# Reading a nanobody interface on Cas2, one mutation at a time

## The starting design and how it sits

The target is Cas2, a CRISPR-associated endoribonuclease from Verrucomicrobiae, and the sequence used may be a single domain of it. The binder is a nanobody, a single antibody domain that reaches its target mostly through three loops, CDR1 to CDR3. Everything said here about structure or binding is computed; none of it has been measured in a laboratory.

Target sequence: MLRLIAYDIAAPRRLARFAAVCQDFGVRVQKSLFECWLEQDAFDRLWDRLLAEMDGEEDSLIAYTLDQSAATKRRQAGTKAHLTDPVHLYVV

Starting nanobody: EVQLVESGGGLVQAGGSLRLSCAASGFTISDYVTTWYRQAPGKEREWVAAIGRTDYIRYADSVKGRFTISRDNSKNTVYLQMNSLKPEDTAVYYCNVKSYRYYYIMINYWGQGTQVTVSS

Backbone model:
Amino acid sequence: MLRLIAYDIAAPRRLARFAAVCQDFGVRVQKSLFECWLEQDAFDRLWDRLLAEMDGEEDSLIAYTLDQSAATKRRQAGTKAHLTDPVHLYVV
Amino acid sequence: EVQLVESGGGLVQAGGSLRLSCAASGFTISDYVTTWYRQAPGKEREWVAAIGRTDYIRYADSVKGRFTISRDNSKNTVYLQMNSLKPEDTAVYYCNVKSYRYYYIMINYWGQGTQVTVSS
Repeated sequence: MLRLIAYDIAAPRRLARFAAVCQDFGVRVQKSLFECWLEQDAFDRLWDRLLAEMDGEEDSLIAYTLDQSAATKRRQAGTKAHLTDPVHLYVV
Repeated sequence: EVQLVESGGGLVQAGGSLRLSCAASGFTISDYVTTWYRQAPGKEREWVAAIGRTDYIRYADSVKGRFTISRDNSKNTVYLQMNSLKPEDTAVYYCNVKSYRYYYIMINYWGQGTQVTVSS
């Protein structure tokens, strides 16, 4: 399934850590938005790592799960090279 | 009642060792991500180490190789083993637990802290 990971992190060091963690699991598509093609066990590992880094009072962390049907309906405009890797998006 | 209680702090000479405990009551600590923080007087709280619900463990660069985080599920306790202590490690140490349930509710609890003092 496709996991969309979005965050708003108050401190620069934690923000860098969030990006580093998410890069192990997926592709950055916006400054604080990642697309991660993960089954549940890998998603749970990602989630635990992000919770370990966050400040529960200052930071915001959101995840949306899209099935394959929803994922095919995504749209984008602008710089193409940053947002998609056809190999990473092939999960049908 | 839900509680987190840190213990094991104290005064120790540089190069010495301490083991901190974060004991949970009223909930099962293995269901949570547990993080150790520390705060020295006049400084911001510093992230030190974390242990995930399964096998994830991470350390701050400043303590890597000297500190070890672990969990004993039978005692419902997370530990921080601190070796090769330096005066710079002097702080109040706090444990924090976080979990999301699949219901969009984040659980976020703090202990009261335990003082660690490392003399030169």

Residues are numbered sequentially along each chain, so these are not standard antibody numbers.

The nanobody sits on a helical stretch of the target, including D48, R49, L51 and A52, and on the loop that follows, M54 to E57. From CDR1, V33 packs against D48, L51 and A52. From CDR2, A50 rests on A52, Y56 covers R49 and A52, R53 pairs with D48, and R58 forms a salt bridge with E53 while lying close to the like-charged R17. From CDR3, K98 reaches L51 and M54, Y100 packs on W47 and L51, M106 meets M54 and G56, and N108 hydrogen-bonds to E57. The framework helps too: the side chains of Y37 and W47 hydrogen-bond to the target's backbone at M54 and A52, and W110 bonds to E57.

Each variant below changes one residue of the working design, the best version so far. Try to guess each result before reading on.

## CDR2 and CDR1 over the helix

What is the impact of Y56→L, in CDR2, on binding strength? It is predicted to decrease sharply, so the working design keeps its tyrosine. Y56 lies over the target's R49 and A52. With leucine there, the model no longer settles on a reliable placement for the complex, so there are no new contacts to read. Leucine is greasy but has no aromatic ring, and losing that flat surface is a likely reason.

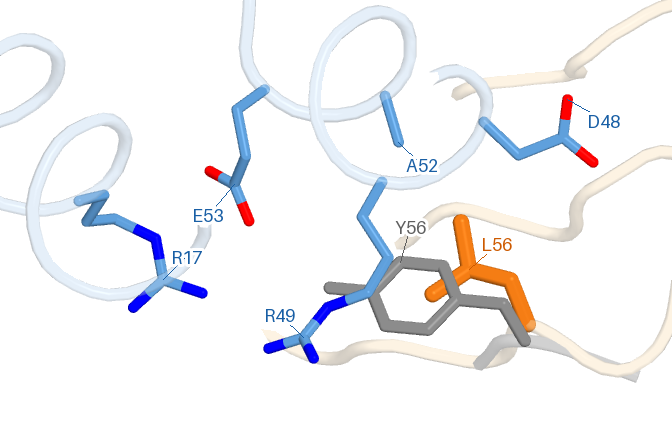
Y56→L in close-up, with the old side chain in gray, the new one in orange and the target's R17, D48, R49, A52 and E53 in blue. Dashes in these pictures mark polar contacts in a single prediction; the discussion ignores those that don't recur across predictions.

Does V33→I, in CDR1, reduce the binder's affinity for the target? Yes, the model expects a large loss, and V33 stays. Valine here nestles against the target's D48, L51 and A52. Isoleucine is just as greasy and only slightly larger, yet the predicted complex loses its defined arrangement. The likeliest reading is that this spot is already full, with no space for the extra carbon.

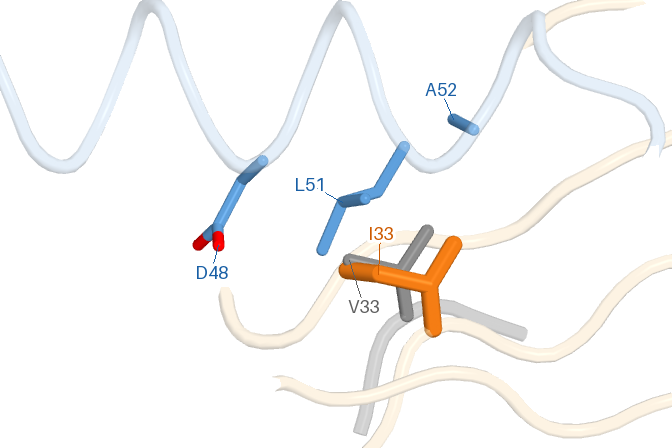
V33→I in close-up, with the target's D48, L51 and A52.

Is the G52→N variant better, worse or a tie? Much worse, by prediction, and the glycine is retained. G52 is in CDR2 and only grazes the target's D48. Asparagine adds a polar side chain where there was none, and no dependable pose comes back. Crowding between CDR2 and the helix would explain this, though without a clear pose it remains an inference.

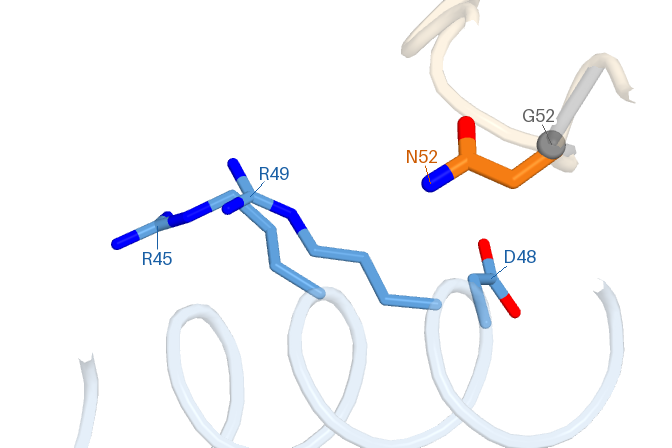
G52→N, with the variant laid onto the earlier design's pose, near the target's R45, D48 and R49.

## A tyrosine in CDR3

What does Y104→G do to binding strength? It is predicted to leave it about the same, and the working design does not change. This may surprise anyone who expects a large aromatic residue in CDR3 to matter. But Y104 has no steady contact with the target, and neither does the glycine that replaces it. With nothing at the interface to lose, a neutral result makes sense.

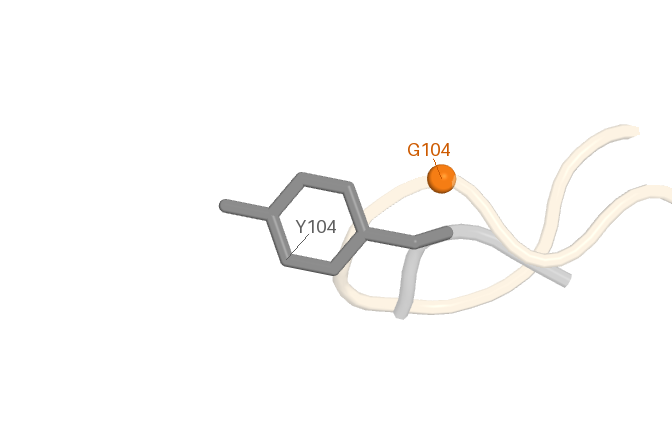
Y104→G in close-up, where no target residue is close enough to be drawn.

## Charge, space and rings in CDR2

Does R58→E reduce affinity? Yes, severely, according to the model, so the arginine stays. R58 has mixed surroundings: it forms a salt bridge with the target's E53, but it also sits close to R17, which carries the same positive charge. One might hope that a glutamate would pair with R17 instead. The prediction gives no trustworthy pose. The probable cost is the E53 salt bridge, now replaced by two negative charges facing each other.

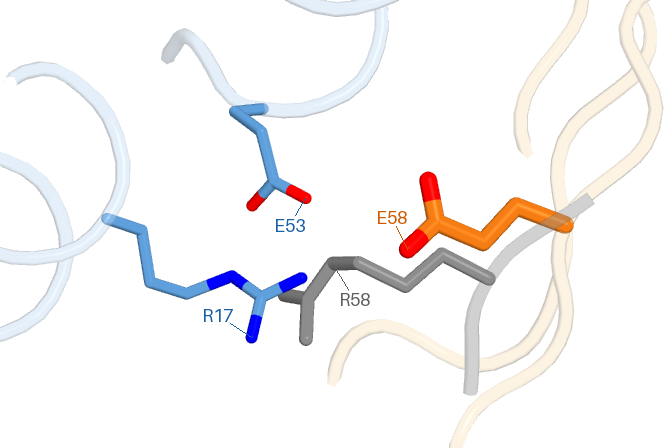
R58→E in close-up, with the target's R17 and E53.

Is G52→D better, worse or a tie? Far worse, the model predicts, and G52 remains. Aspartate would put a negative charge near the target's D48, which looks unhelpful. Yet the uncharged asparagine at this position also fails badly in the model, so charge cannot be the whole story. What the two replacements share is a side chain where glycine has none, and lack of room accounts for both.

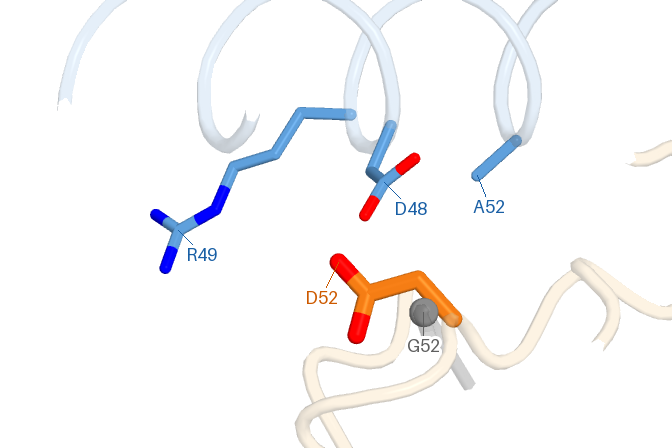
G52→D in close-up, with the target's D48, R49 and A52.

What is the impact of Y56→F? Binding strength is predicted to be essentially unaffected, and the working design keeps Y56. Phenylalanine is tyrosine without its hydroxyl group, and it packs on the same two target residues, R49 and A52. Set beside the leucine variant, this is informative: the aromatic ring seems to be what counts here, while the hydroxyl looks dispensable.

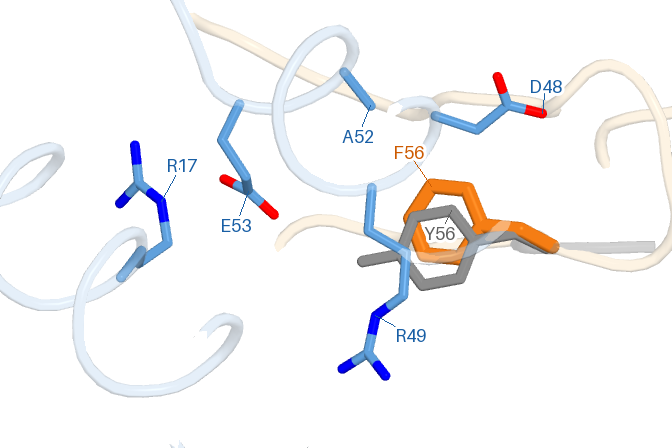
Y56→F in close-up, with the target's R17, D48, R49, A52 and E53.

## CDR3 along the target's loop

Does M106→F reduce affinity? No, affinity is predicted to increase, and F106 is carried forward into the working design. The methionine packs on the target's M54 and G56; in this model the phenylalanine packs only on G56. The contact count therefore does not explain the gain. A broad aromatic face may simply suit this part of the loop better than a flexible methionine, but that is a tentative reading.

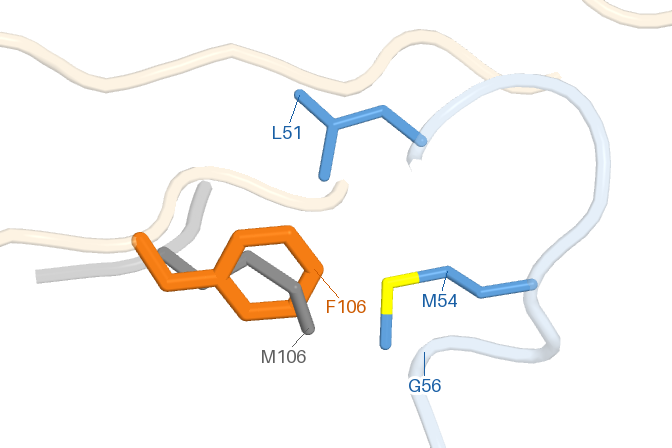
M106→F in close-up, with the target's L51, M54 and G56.

Is S99→T better, worse or a tie? A tie, by prediction, so the serine stays. S99 lies in CDR3 beside K98 and has only a glancing contact with the target's L51. Threonine makes the same faint contact. The neighboring K98 stops packing on L51, but the predicted binding hardly registers it. Threonine is small and polar like serine, which probably explains why it is tolerated.

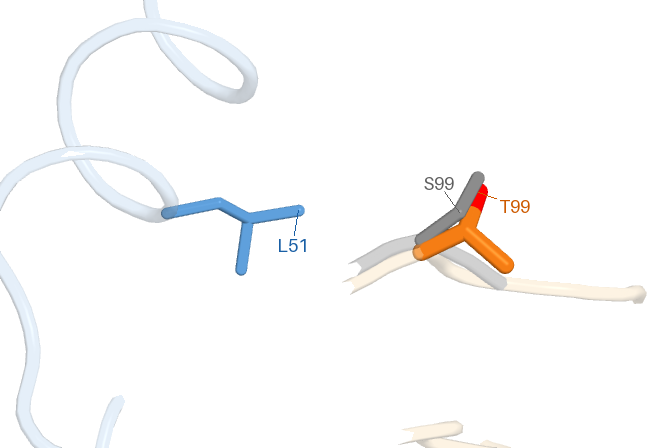
S99→T in close-up, with the target's L51.

What does F106→T do to the working design's binding strength? It is predicted to decrease, plainly though not drastically, and F106 is kept. Threonine has no steady contact with the target, so the packing on G56 is gone. Nearby, K98 also loses its hydrogen bond to the backbone of M54. Threonine is probably too small and too polar to cover the surface that the phenylalanine covers.

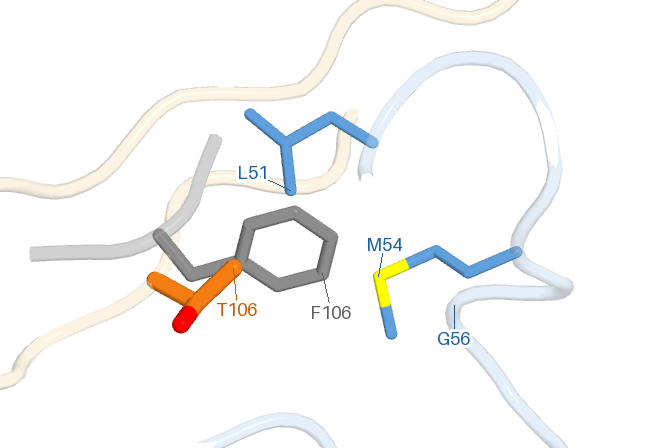
F106→T in close-up, with the target's L51, M54 and G56.

Does K98→A reduce affinity? Yes, heavily, in the model's estimate, and the lysine stays. In the working design the K98 side chain packs on the target's L51 and M54 and hydrogen-bonds to the backbone of both. Alanine is a stub that can neither reach as far nor make those bonds. The complex loses its well-defined pose, as might be expected when a long polar side chain with several contacts is cut away.

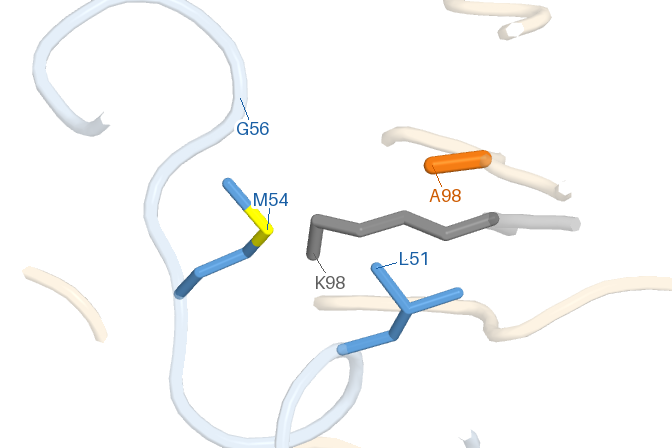
K98→A in close-up, with the target's L51, M54 and G56.

## CDR2 from A52 to R17

Is A50→V better, worse or a tie? Worse, the model predicts, and A50 remains. Both side chains pack on the target's A52, so the direct contact survives. The damage appears around it: Y37 and W47 lose their hydrogen bonds to the target's backbone, and K98 no longer packs on L51. Valine is bulkier than alanine, and the extra size may push the nanobody slightly out of its best fit.

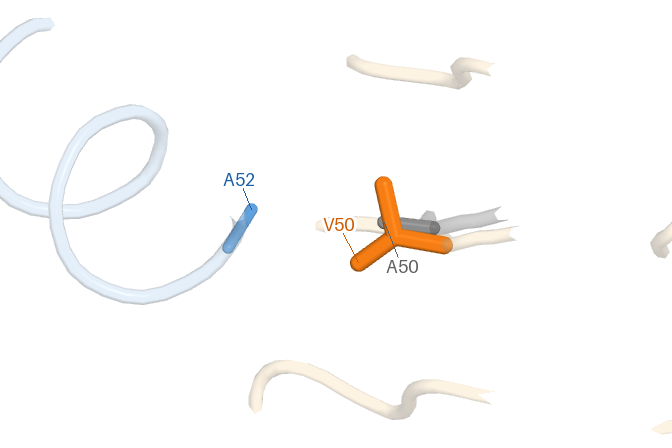
A50→V in close-up, with the target's A52.

What is the impact of R58→W? Binding strength is predicted to decrease, though less severely than with glutamate here, and R58 stays. Tryptophan finds new packing on the target's D48 and R49. Elsewhere, Y37 now bonds to the backbone of A52, W47 packs on R49, and Y56 moves from R49 to the target's R45. Against that, A50 no longer packs on A52 and N108 loses its bond to E57. Like glutamate, tryptophan cannot form the salt bridge with E53, a loss that fits both results.

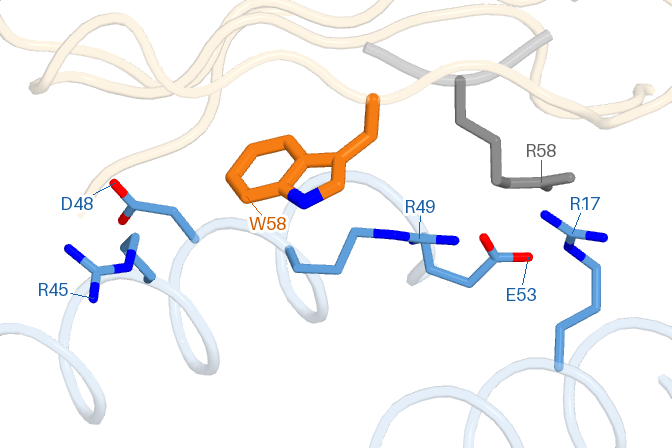
R58→W in close-up, with the target's R17, R45, D48, R49 and E53.

## CDR3 beside and beyond the contacts

Does S99→L reduce affinity? Yes, by a wide margin, in the prediction, and S99 is kept. Threonine is tolerated at this position, but leucine is larger and fully greasy. It might seem a natural partner for the target's L51, yet the model finds no dependable pose. Bulk is the simplest explanation that fits both variants, though lost polarity may contribute.

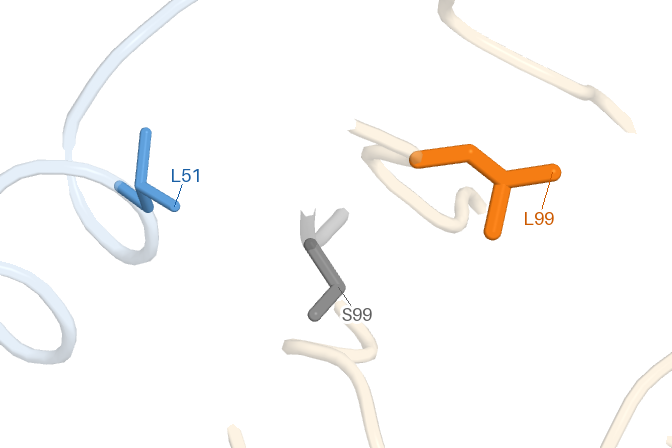
S99→L in close-up, with the target's L51.

Is I105→G better, worse or a tie? Better, by prediction, and G105 joins F106 in the working design. Neither the isoleucine nor the glycine has a steady contact with the target, so the contacts do not explain the gain. The benefit may come from the CDR3 loop itself, since glycine is smaller and more flexible, but nothing here confirms that.

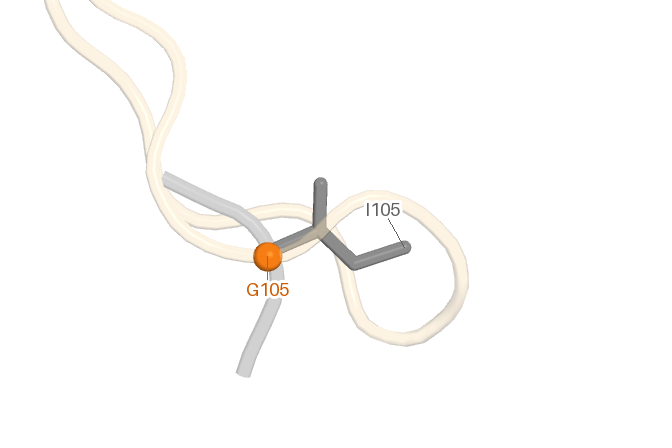
I105→G in close-up, where no target residue is close enough to be drawn.

What does R101→S do to binding strength? It is predicted to increase, and S101 is carried forward alongside F106 and G105. Here too, neither the old nor the new residue steadily touches the target. Serine is smaller and uncharged, so removing a long positive side chain may ease something within the loop. The contacts leave the cause open.

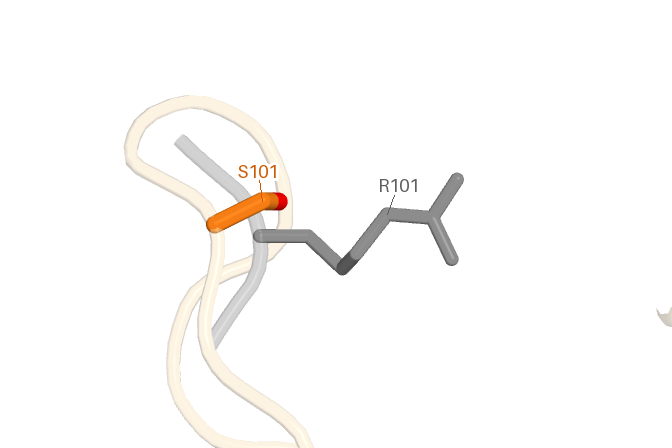
R101→S in close-up, where no target residue is close enough to be drawn.

## CDR1 and CDR2 in the updated design

Does V33→P reduce affinity? Yes, strongly, the model says, and V33 stays. The contacts alone would suggest otherwise. Proline packs on the same target residues, D48, L51 and A52, while the T35 side chain gains a hydrogen bond to the backbone of A52 and Y56 gains one to E53. The contact picture does not explain the drop. Proline does stiffen the backbone, which may be a hidden cost in CDR1.

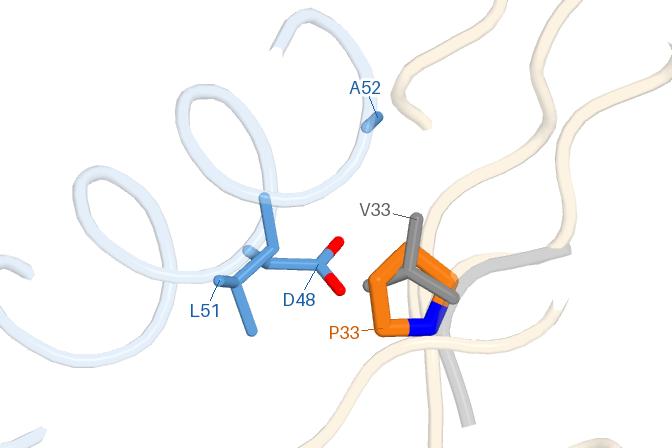
V33→P in close-up, with the target's D48, L51 and A52.

Is A50→V better, worse or a tie now that the working design also carries G105 and S101? Much worse, by prediction, a larger drop than in the earlier background, and the alanine stays. Valine still packs on A52. Y56 gains a bond to E53, F106 packs on L51 and W110 packs on E57, while K98 loses its bond to the backbone of L51. Gains outnumber losses, so counting contacts misleads. Valine's extra bulk remains the explanation that suits both backgrounds.

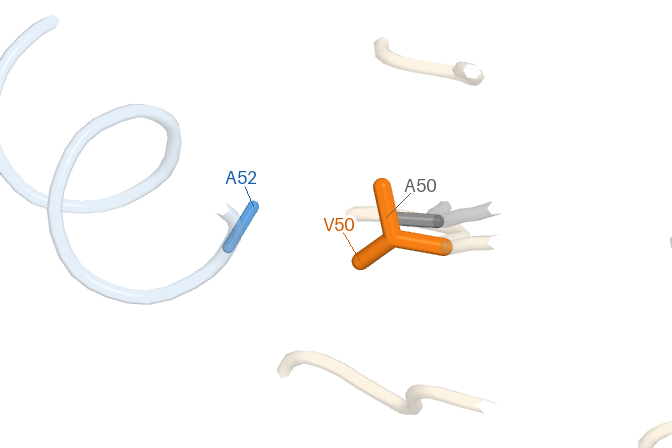
A50→V in the updated design, in close-up with the target's A52.

What is the impact of T54→D, in CDR2? Binding strength is predicted to decrease, and T54 is retained. Threonine has no steady contact with the target, whereas aspartate forms a salt bridge with R49. At the same time, the backbone of R53 loses its hydrogen bond to D48. The new salt bridge probably does not make up for disturbing that neighbor.

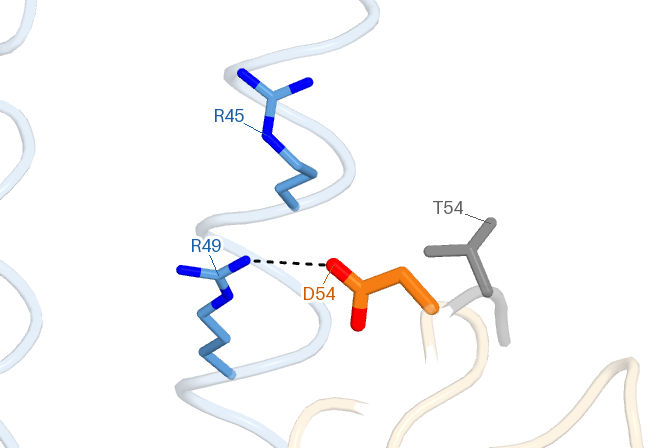
T54→D in close-up, with the target's R45 and R49.

## The whole design

The best design combines three mutations, M106→F, I105→G and R101→S, and compared directly with the start it is predicted to bind far better. The model is only moderately confident in its interface.

Final nanobody: EVQLVESGGGLVQAGGSLRLSCAASGFTISDYVTTWYRQAPGKEREWVAAIGRTDYIRYADSVKGRFTISRDNSKNTVYLQMNSLKPEDTAVYYCNVKSYSYYYGFINYWGQGTQVTVSS

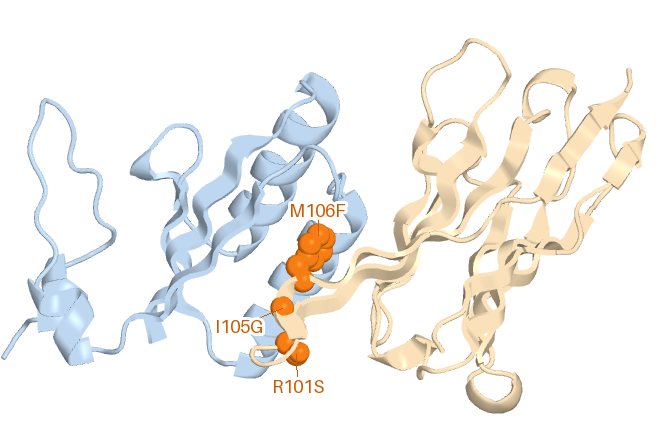
The whole final complex, with the target in pale blue, the binder in pale orange and the side chains that differ from the start as orange spheres.

Most of the original contacts remain. K98 now bonds to the backbone of both L51 and M54, F106 packs on M54 and G56, and the binder's R45 forms a salt bridge with the target's D55. Three mutations separate this design from the start, so these differences cannot be assigned to any one of them.

## What this target wants from a binder

Over the target's helix, the predictions favor a close fit with small residues. Valine is the best of the three residues modelled at position 33, alanine is preferred to valine at position 50, and glycine at position 52 should not gain a side chain. Position 56 wants an aromatic ring, with or without a hydroxyl.

Charge needs matching to place. Position 58 favors arginine, which can pair with E53 despite the nearby R17; glutamate and tryptophan both do worse. R53 pairs with D48, and although it is never mutated here, the T54→D result suggests leaving its surroundings alone.

Along the loop from M54 to G56, the predictions favor a long side chain that can hydrogen-bond at position 98, where lysine serves and alanine does not, and a broad aromatic at position 106. Beside them, position 99 should stay small: serine and threonine are about equal, while leucine is poor. Y37, W47, Y100, N108 and W110 also make contacts, but no variant tests them.

Positions 101, 104 and 105 do not touch the target steadily, yet two of them improve the prediction when changed to smaller residues. Loop residues away from the interface are therefore worth exploring, even when the contacts cannot say why. What to avoid is added bulk over the helix, a lost E53 salt bridge, and the assumption that a longer list of contacts must bring stronger predicted binding.